# Fitting a helical minibinder to IraM

The target was the anti-adapter protein IraM from the Tenebrionibacter/Tenebrionicola group. Its binding site lay across several strands and adjoining loops, mixing hydrophobic side chains with serines and lysines.

Target sequence: MIWLVHSTLVCPYTGTAFSSIQSLKNLRLVIWYNPNPLLRSGDIMHSCKNGFVINREYHPFSVYKINPYSKEWWQVLQSKLACPCNSDPNKESCTFSGKCYCSVCPYGLRKSPVH

Starting binder, 66 residues: SLEELLNSGVTLSQFKKYLKVNYPDEYEEFFGDPEIVKRFTFKQIFQVFLNALGGELSVEEIKKYD

Predicted starting complex, target first:
């Protein structure tokens, strides 16, 4: 079955991510997962035996939980998950002021030598 | 509403039959995916379809299915 990734939020406090996914007929879910790799808007994921794969390549990733989408819940996540790249994924450097628990930045950023 | 469904006595079997007849594409997208279905409770399945179909879900119409 095919699911389109609509939007994604990284949680810097746990090093995990939430992505909203949508079917072709407007069914919407939220997955909580280990972002290695990070799902991005426009990505296509497929369910397969014992997991999920991304963009026709075999990239198994750890899914902790899947829930129904709720606009209200998603808005709470947006407000509480303070990774700056969640609202601006094209940032060139990480501006998060606290400790990020992602071992590798899911958005691919490194701390700039200037920072 | 979710509260009305939960208190109404509607079974998962009735809900699935209603969806298969009235919303066959949405039914196949969800129930045709065992890796997704196995992760949801009945309450959560109703929440998925309530979000997608909104006010189109009617307890009275669903209860007509065996």
């Amino acid at each position: 079955m095919i699911w389109l990734v609509h939007s994604t939020l990284v949680c810097p406090y746990t090093g995990t991510a939430f992505s909203s996914i949508q079917s072709l007929k407007n069914l919407r879910l939220v997955i909580w997962y280990n972002p290695n790799p990070l799902l991005r808007s426009g990505d296509i994921m497929h369910s397969c035996k014992n997991g999920f794969v991304i963009n026709r390549e075999y990239h198994p990733f750890s899914v902790y939980k899947i829930n129904p989408y709720s606009k209200e819940w998603w808005q709470v996540l947006q407000s509480k998950l303070a990774c700056p790249c969640n609202s601006d994924p094209n940032k060139e450097s990480c501006t998060f002021s606290g400790k990020c628990y992602c071992s590798v930045c899911p958005y691919g950023l490194r701390k700039s030598p200037v920072h | 509403s979710l509260e009305e469904l939960l208190n109404s006595g509607v079974t998962l079997s009735q809900f699935k039959k209603y969806l298969k007849v009235n919303y066959p594409d949405e039914y196949e997208e969800f129930f045709g995916d065992p890796e997704i279905v196995k992760r949801f409770t009945f309450k959560q399945i109703f929440q998925v379809f309530l979000n997608a179909l909104g006010g189109e879900l009617s307890v009275e119409e669903i209860k007509k299915y065996d």

All structures and binding outcomes here were predictions from modeled complexes, not measurements. Each variant was built on the working design, the best binder up to that point, and compared with it. Residues belong to the binder unless labeled as the target's.

## Helices 3 to 5 across the target's strands

The variant p.Glu29Asp + p.Arg39Trp + p.Phe40Tyr + p.Gln47Leu was predicted to fall far short of the starting design. Glu29, in helix 3, had hydrogen-bonded to target Ser23 and the backbone of target Leu24 and Lys25, while the other three had lain along target Ile66 to Pro68. The shorter aspartate may have failed to reach its partners, but the variant could not be placed reliably, and no single mutation could be blamed.

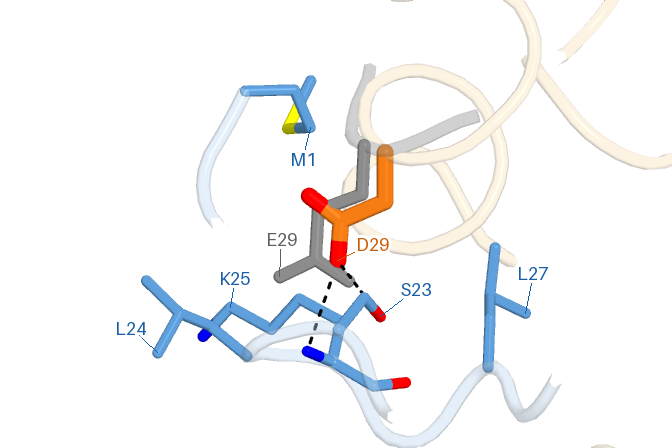
The p.Glu29Asp mutation, old side chain gray and new orange, with target Ser23, Leu24 and Lys25 in blue. Dashes in these pictures mark polar contacts in a single prediction; a bond that most other predictions lack is treated as absent in the text.

Relative to the working design, p.Asp33Arg + p.Glu35Met seemed to strongly disfavor complex formation in the models. Loop residue Asp33 had hydrogen-bonded to target Trp3 and Ser47, and Glu35 in helix 4 had rested against that serine. No dependable pose emerged. Arginine is long and donates hydrogen bonds, so it probably made a poor substitute for a compact acceptor.

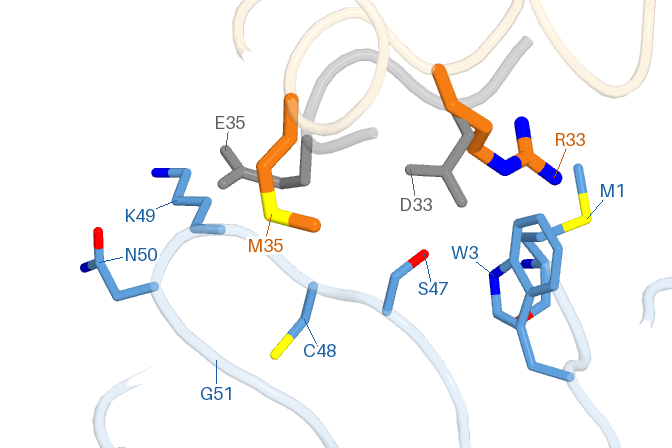
The p.Asp33Arg + p.Glu35Met mutations with target Met1, Trp3 and Ser47.

Introducing p.Phe30Glu + p.Asn51Ala brought a steep decline in predicted binding. Phe30 in helix 3 had leaned on target Leu27, whereas Asn51 in helix 5 had only grazed target Tyr69. The new arrangement was uncertain, but a charge beside leucine may have been costly.

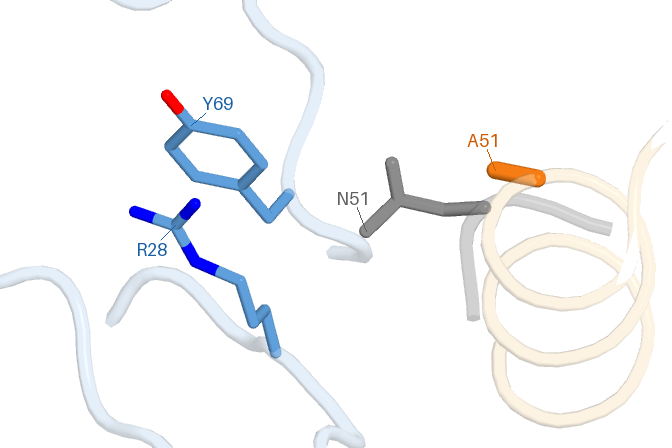
The p.Asn51Ala mutation, overlaid on the earlier pose, with target Arg28 and Tyr69.

The p.Asp33Tyr + p.Val48Trp variant's modeled engagement with the target faded sharply. It gave up the Asp33 carboxylate and enlarged Val48, which had nestled from helix 5 among target Leu27, Leu29 and Pro68. Lost hydrogen bonds and crowding were both plausible, with no trustworthy pose to distinguish them.

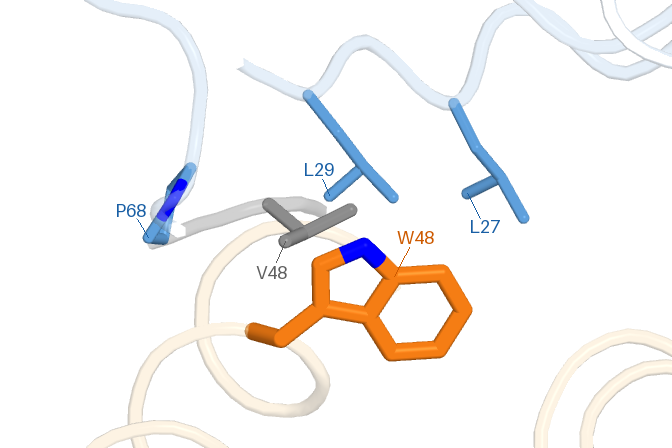
The p.Val48Trp mutation with target Leu27, Leu29 and Pro68.

The pair p.Arg39His + p.Phe40Leu was predicted to outperform the working design. His39 in helix 4 kept arginine's contact with target Ile66. In the following loop, Leu40 retained target Ile66 and Pro68 but lost phenylalanine's contacts with target Leu29 and Asn67. Smaller side chains may have settled more easily here, though the contacts alone did not explain the gain. Both mutations were carried forward.

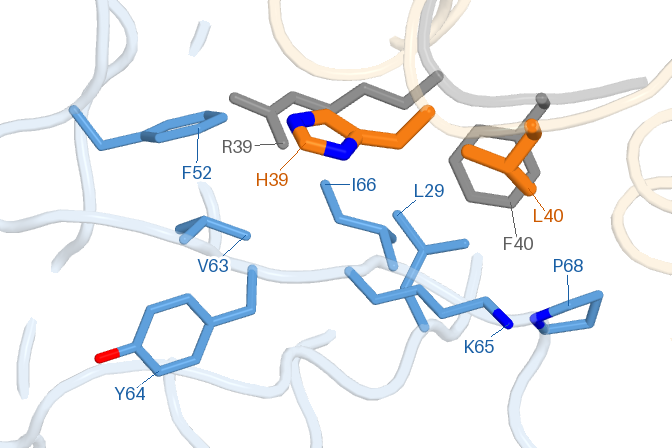
The p.Arg39His + p.Phe40Leu mutations with target Leu29, Ile66 and Pro68.

## Helix 4 and the rim of the site

Against this new working design, p.Glu28Asp + p.Asn51Tyr appeared to disfavor the modeled complex. Position 28 in helix 3 only brushed target Met1 either way. Asn51, which now hydrogen-bonded to the backbone of target Tyr69, became a tyrosine that lay against target Arg28 and Tyr69 and hydrogen-bonded to the arginine. The backbone bond may have been worth more than its replacements.

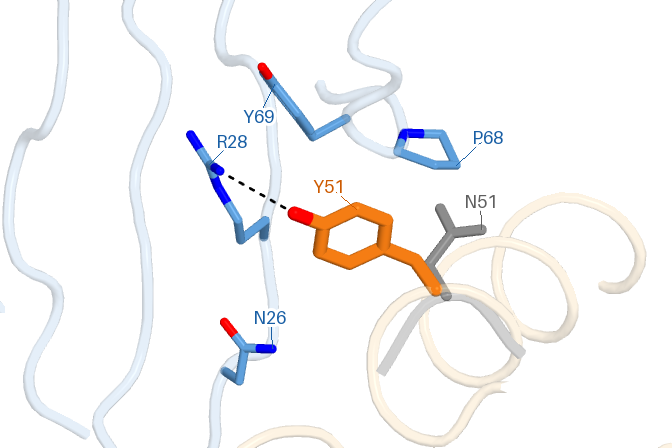
The p.Asn51Tyr mutation with target Arg28 and Tyr69.

With p.Asp25Glu + p.Glu28Gln + p.Glu35Arg + p.Ile36Ala came a decline in predicted binding. Positions 25 and 28 kept their contacts, and Arg35 gained a hydrogen bond to the backbone of target Gly51. However, Ile36 in helix 4 had covered target Trp3, Leu29 and Phe52, and alanine scarcely reached the surface. Losing that hydrophobic cover was a likely cost.

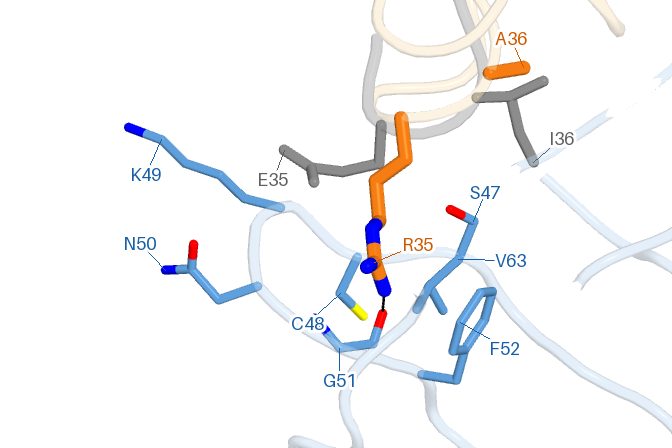
The p.Glu35Arg + p.Ile36Ala mutations with target Gly51 and Phe52.

The p.Glu26Trp + p.Glu28Asp variant's engagement was expected to fade. Trp26 in helix 3 reached target Leu27 as well as target Lys25, while Asp28 made no lasting contact. Nearby, Asp25 lost its salt bridge to target Lys25, and Glu29 its hydrogen bond to target Ser23. The added packing may have come at the expense of these polar interactions.

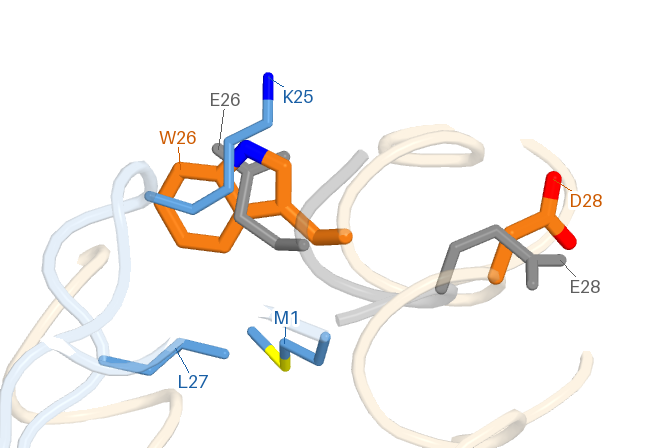
The p.Glu26Trp + p.Glu28Asp mutations with target Met1, Lys25 and Leu27.

The set p.Leu5Ile + p.Glu26His + p.Phe30Leu + p.Glu35His outperformed the working design in the predictions. His35 lay against target Cys48 and Lys49, whereas glutamate had met target Phe52. His26 stayed on target Lys25, Leu30 lightly touched target Trp3 and Leu27, and position 5 in helix 1 remained outside the interface. The Asp25 salt bridge and Leu40's contact with target Pro68 disappeared. The new seating of position 35 may have helped, but no variant isolated it. All four mutations were carried forward.

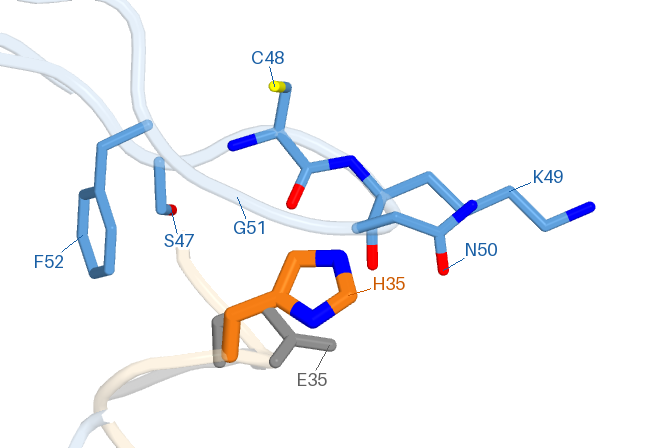
The p.Glu35His mutation with target Cys48, Lys49 and Phe52.

## Around target Leu27 and Pro68

Compared with the updated working design, p.Leu30Thr + p.Asn51Leu was predicted to strongly disfavor complex formation. Threonine put a polar group where Leu30 had skimmed target Trp3 and Leu27, and a leucine side chain at 51 could not hydrogen-bond to the backbone of target Tyr69. Either might have mattered, but the models settled on no clear pose.

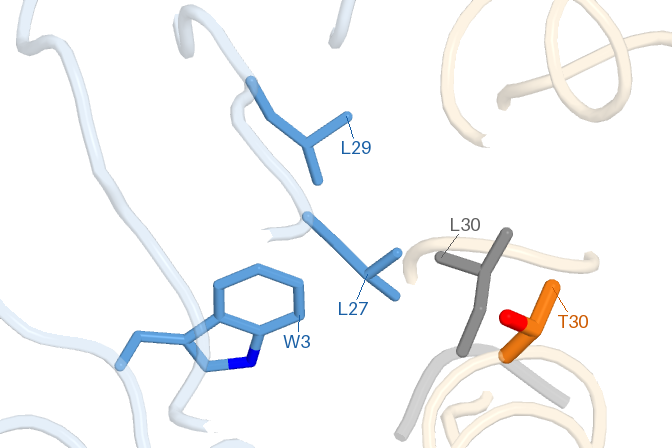
The p.Leu30Thr mutation with target Trp3, Leu27 and Leu29.

Introducing p.Gln44Glu + p.Val59Ala gave no appreciable shift in predicted binding. Glu44 in helix 5 stayed against target Pro68 and added a salt bridge to target Lys65 and a hydrogen bond to target Asn67. Position 59 in helix 6 had no persistent contact before or after. Competition from water may have offset the new bonds, and neither mutation was kept.

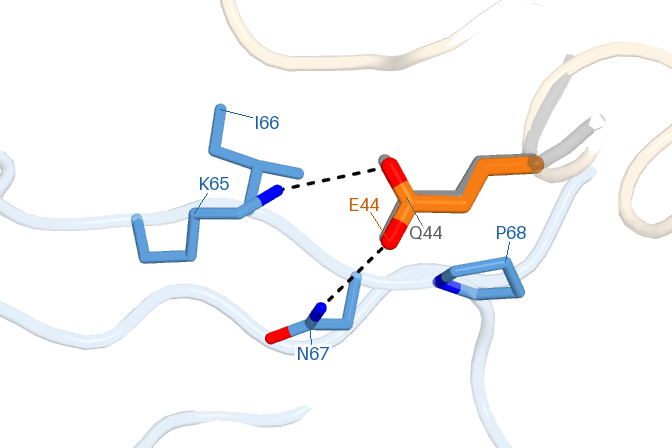
The p.Gln44Glu mutation with target Lys65, Asn67 and Pro68.

For p.Glu29Asn + p.His35Phe + p.Ile36Val + p.Phe49Leu, computed engagement fell sharply. Asn29 kept the bond to target Ser23 but lost those to the backbone of target Leu24 and Lys25. Val36 made only glancing contacts, and Leu49 in helix 5 lost phenylalanine's hold on target Leu27. Phe35 spread across a hydrophobic patch including target Ile21, Ile31 and Met45, apparently without compensating.

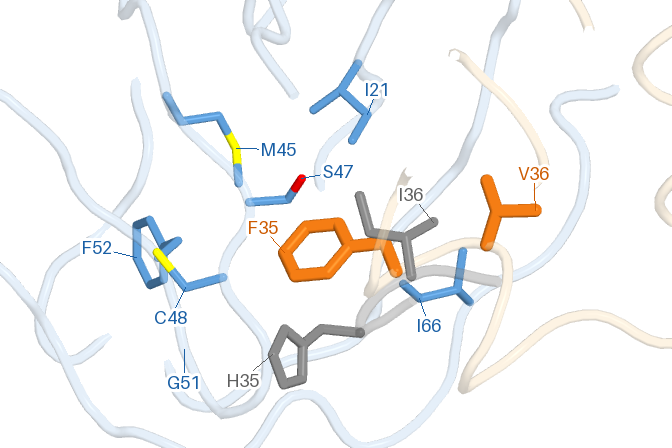
The p.His35Phe + p.Ile36Val mutations with target Ile21, Met45 and Ile66.

The pair p.Glu28Gln + p.Gln44Glu roughly matched the working design in the predictions. Gln28 rested on target Met1 as glutamate had, suggesting that this contact needed no charge. Glu44 again bonded to target Lys65 and Asn67 without evident benefit, and the working design stayed unchanged.

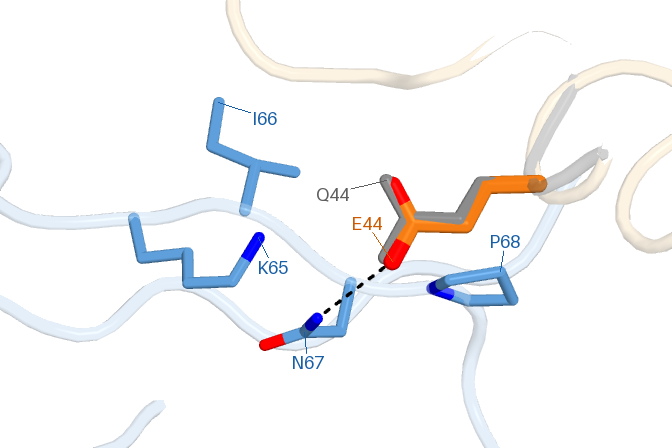
The p.Gln44Glu mutation beside target Lys65 through Pro68.

In the models, p.Asp25Thr + p.Leu30Ala + p.His35Arg + p.Gln44Glu seemed to weigh heavily against complex formation. Thr25 and Glu44 preserved the existing packing, and Ala30 made only faint contact. Arg35 exchanged histidine's packing for hydrogen bonds to the backbone of target Cys48 and Gly51. Elsewhere, Asp33 lost its bond to target Trp3 and Asn51 its bond to target Tyr69, suggesting that the binder had shifted.

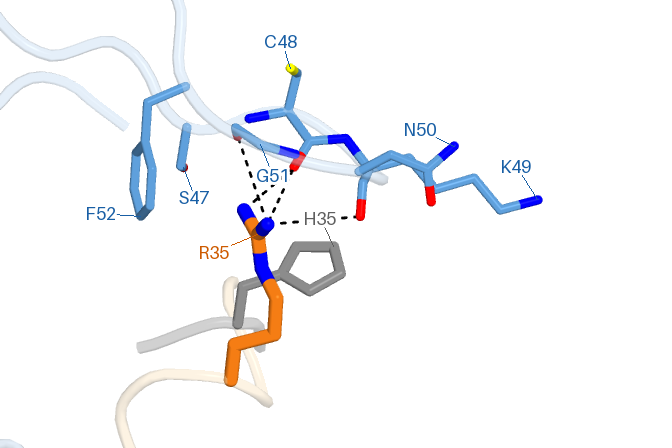
The p.His35Arg mutation with target Cys48, Lys49 and Gly51.

Adding p.Asp25Glu + p.Gln44Glu left predicted binding about the same. The longer Glu25 formed a salt bridge with target Lys25, which aspartate had merely touched, and Glu44 hydrogen-bonded to target Asn67. Extra polar contacts again appeared to offer little, and the pair was not adopted.

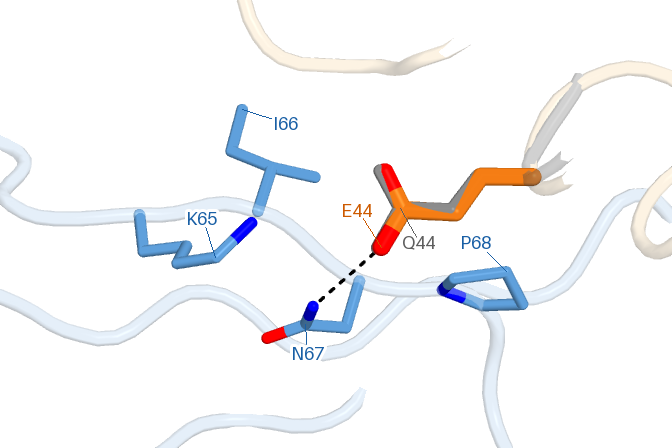
The p.Gln44Glu mutation near target Asn67 and Pro68.

## The hydrophobic face of helix 5

The p.Asp25Glu + p.Glu29Lys + p.Val48Phe + p.Phe49Ser variant's predicted engagement dropped steeply. Glu25 had been tolerated before, so the others were likelier causes. Lysine could not accept Glu29's hydrogen bonds, phenylalanine may have crowded the space Val48 had filled, and serine removed the ring that had met target Leu27. Without a reliable pose, these remained inferences.

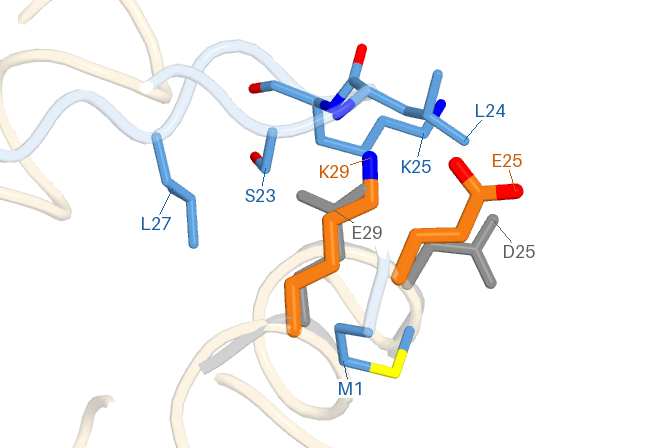
The p.Asp25Glu + p.Glu29Lys mutations, overlaid on the earlier pose, with target Ser23, Leu24 and Lys25.

The set p.Glu28Thr + p.Leu40Ile + p.Val48Ile + p.Phe49Leu was computed to underperform the working design by a wide margin. Both isoleucines retained their predecessors' partners, but Thr28 hardly reached target Met1 and Leu49 only grazed target Leu27. Glu29 also lost its bond to the backbone of target Leu24. Every variant replacing Phe49 fared much worse, suggesting that its ring mattered, although it was never changed alone.

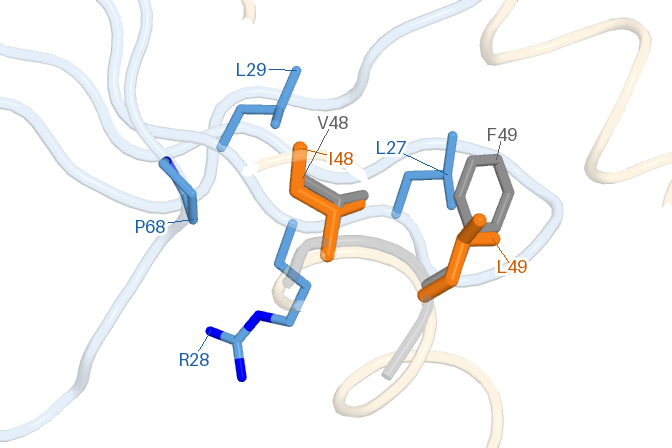
The p.Val48Ile + p.Phe49Leu mutations with target Leu27, Leu29 and Pro68.

Relative to the working design, p.Gln44Glu + p.Val48Thr seemed to leave modeled complex formation unaffected. Thr48 kept target Leu27 and Leu29 but lost target Pro68, while Glu44 again bonded to target Lys65 and Asn67. Threonine's resemblance to valine in shape may have explained the tolerance. Neither mutation was kept.

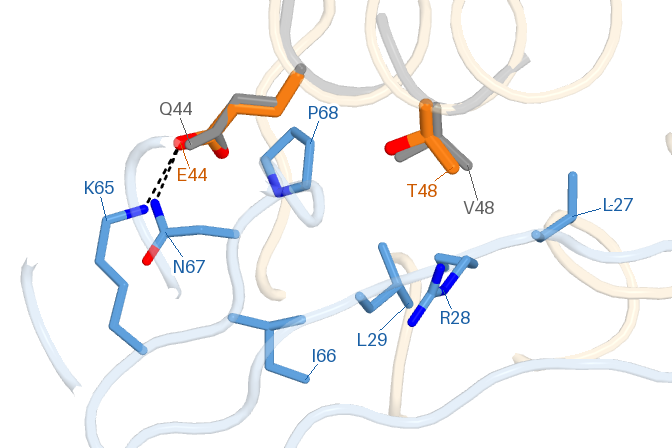
The p.Gln44Glu + p.Val48Thr mutations with target Leu27, Leu29, Lys65 and Asn67.

## The whole interface

The best design carried p.Leu5Ile + p.Glu26His + p.Phe30Leu + p.Glu35His + p.Arg39His + p.Phe40Leu. It was predicted to bind far better than the starting binder, with a confidently modeled interface.

Final sequence: SLEEILNSGVTLSQFKKYLKVNYPDHYEELFGDPHIVKHLTFKQIFQVFLNALGGELSVEEIKKYD

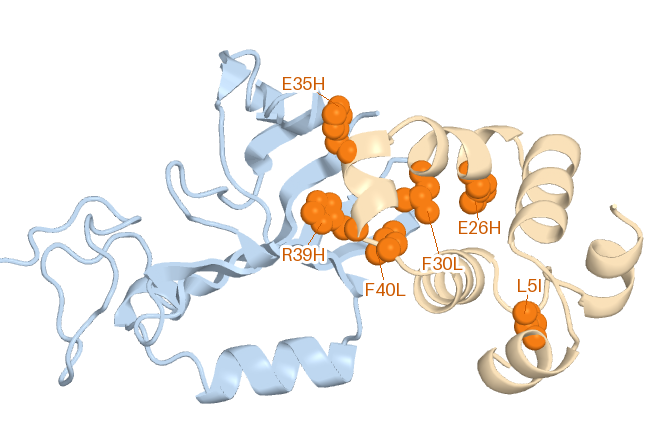
The final complex, target pale blue and binder pale orange, with side chains that differ from the start as orange spheres.

The predictions favored a binder that kept its polar anchors: Glu29 against target Ser23 and the adjoining backbone, Asp33 against target Trp3 and Ser47, and Asn51 against the backbone of target Tyr69. Between these, they favored hydrophobic cover, with Ile36 on target Trp3 and Ile66, a small branched residue at 48, and Phe49 on target Leu27. Histidines at 26, 35 and 39 and leucines at 30 and 40 belonged to the favored combinations, though their individual contributions remained unknown.

The models disfavored variants that replaced the anchors, shrank 36 or 49, put an aromatic ring at 48, or made 30 polar or very small. Because these mutations came in groups, each caution was an inference. Extra salt bridges to target Lys25 or Lys65 brought no clear predicted gain, so preserving the existing hydrogen bonds and hydrophobic fit appeared to matter more than adding contacts.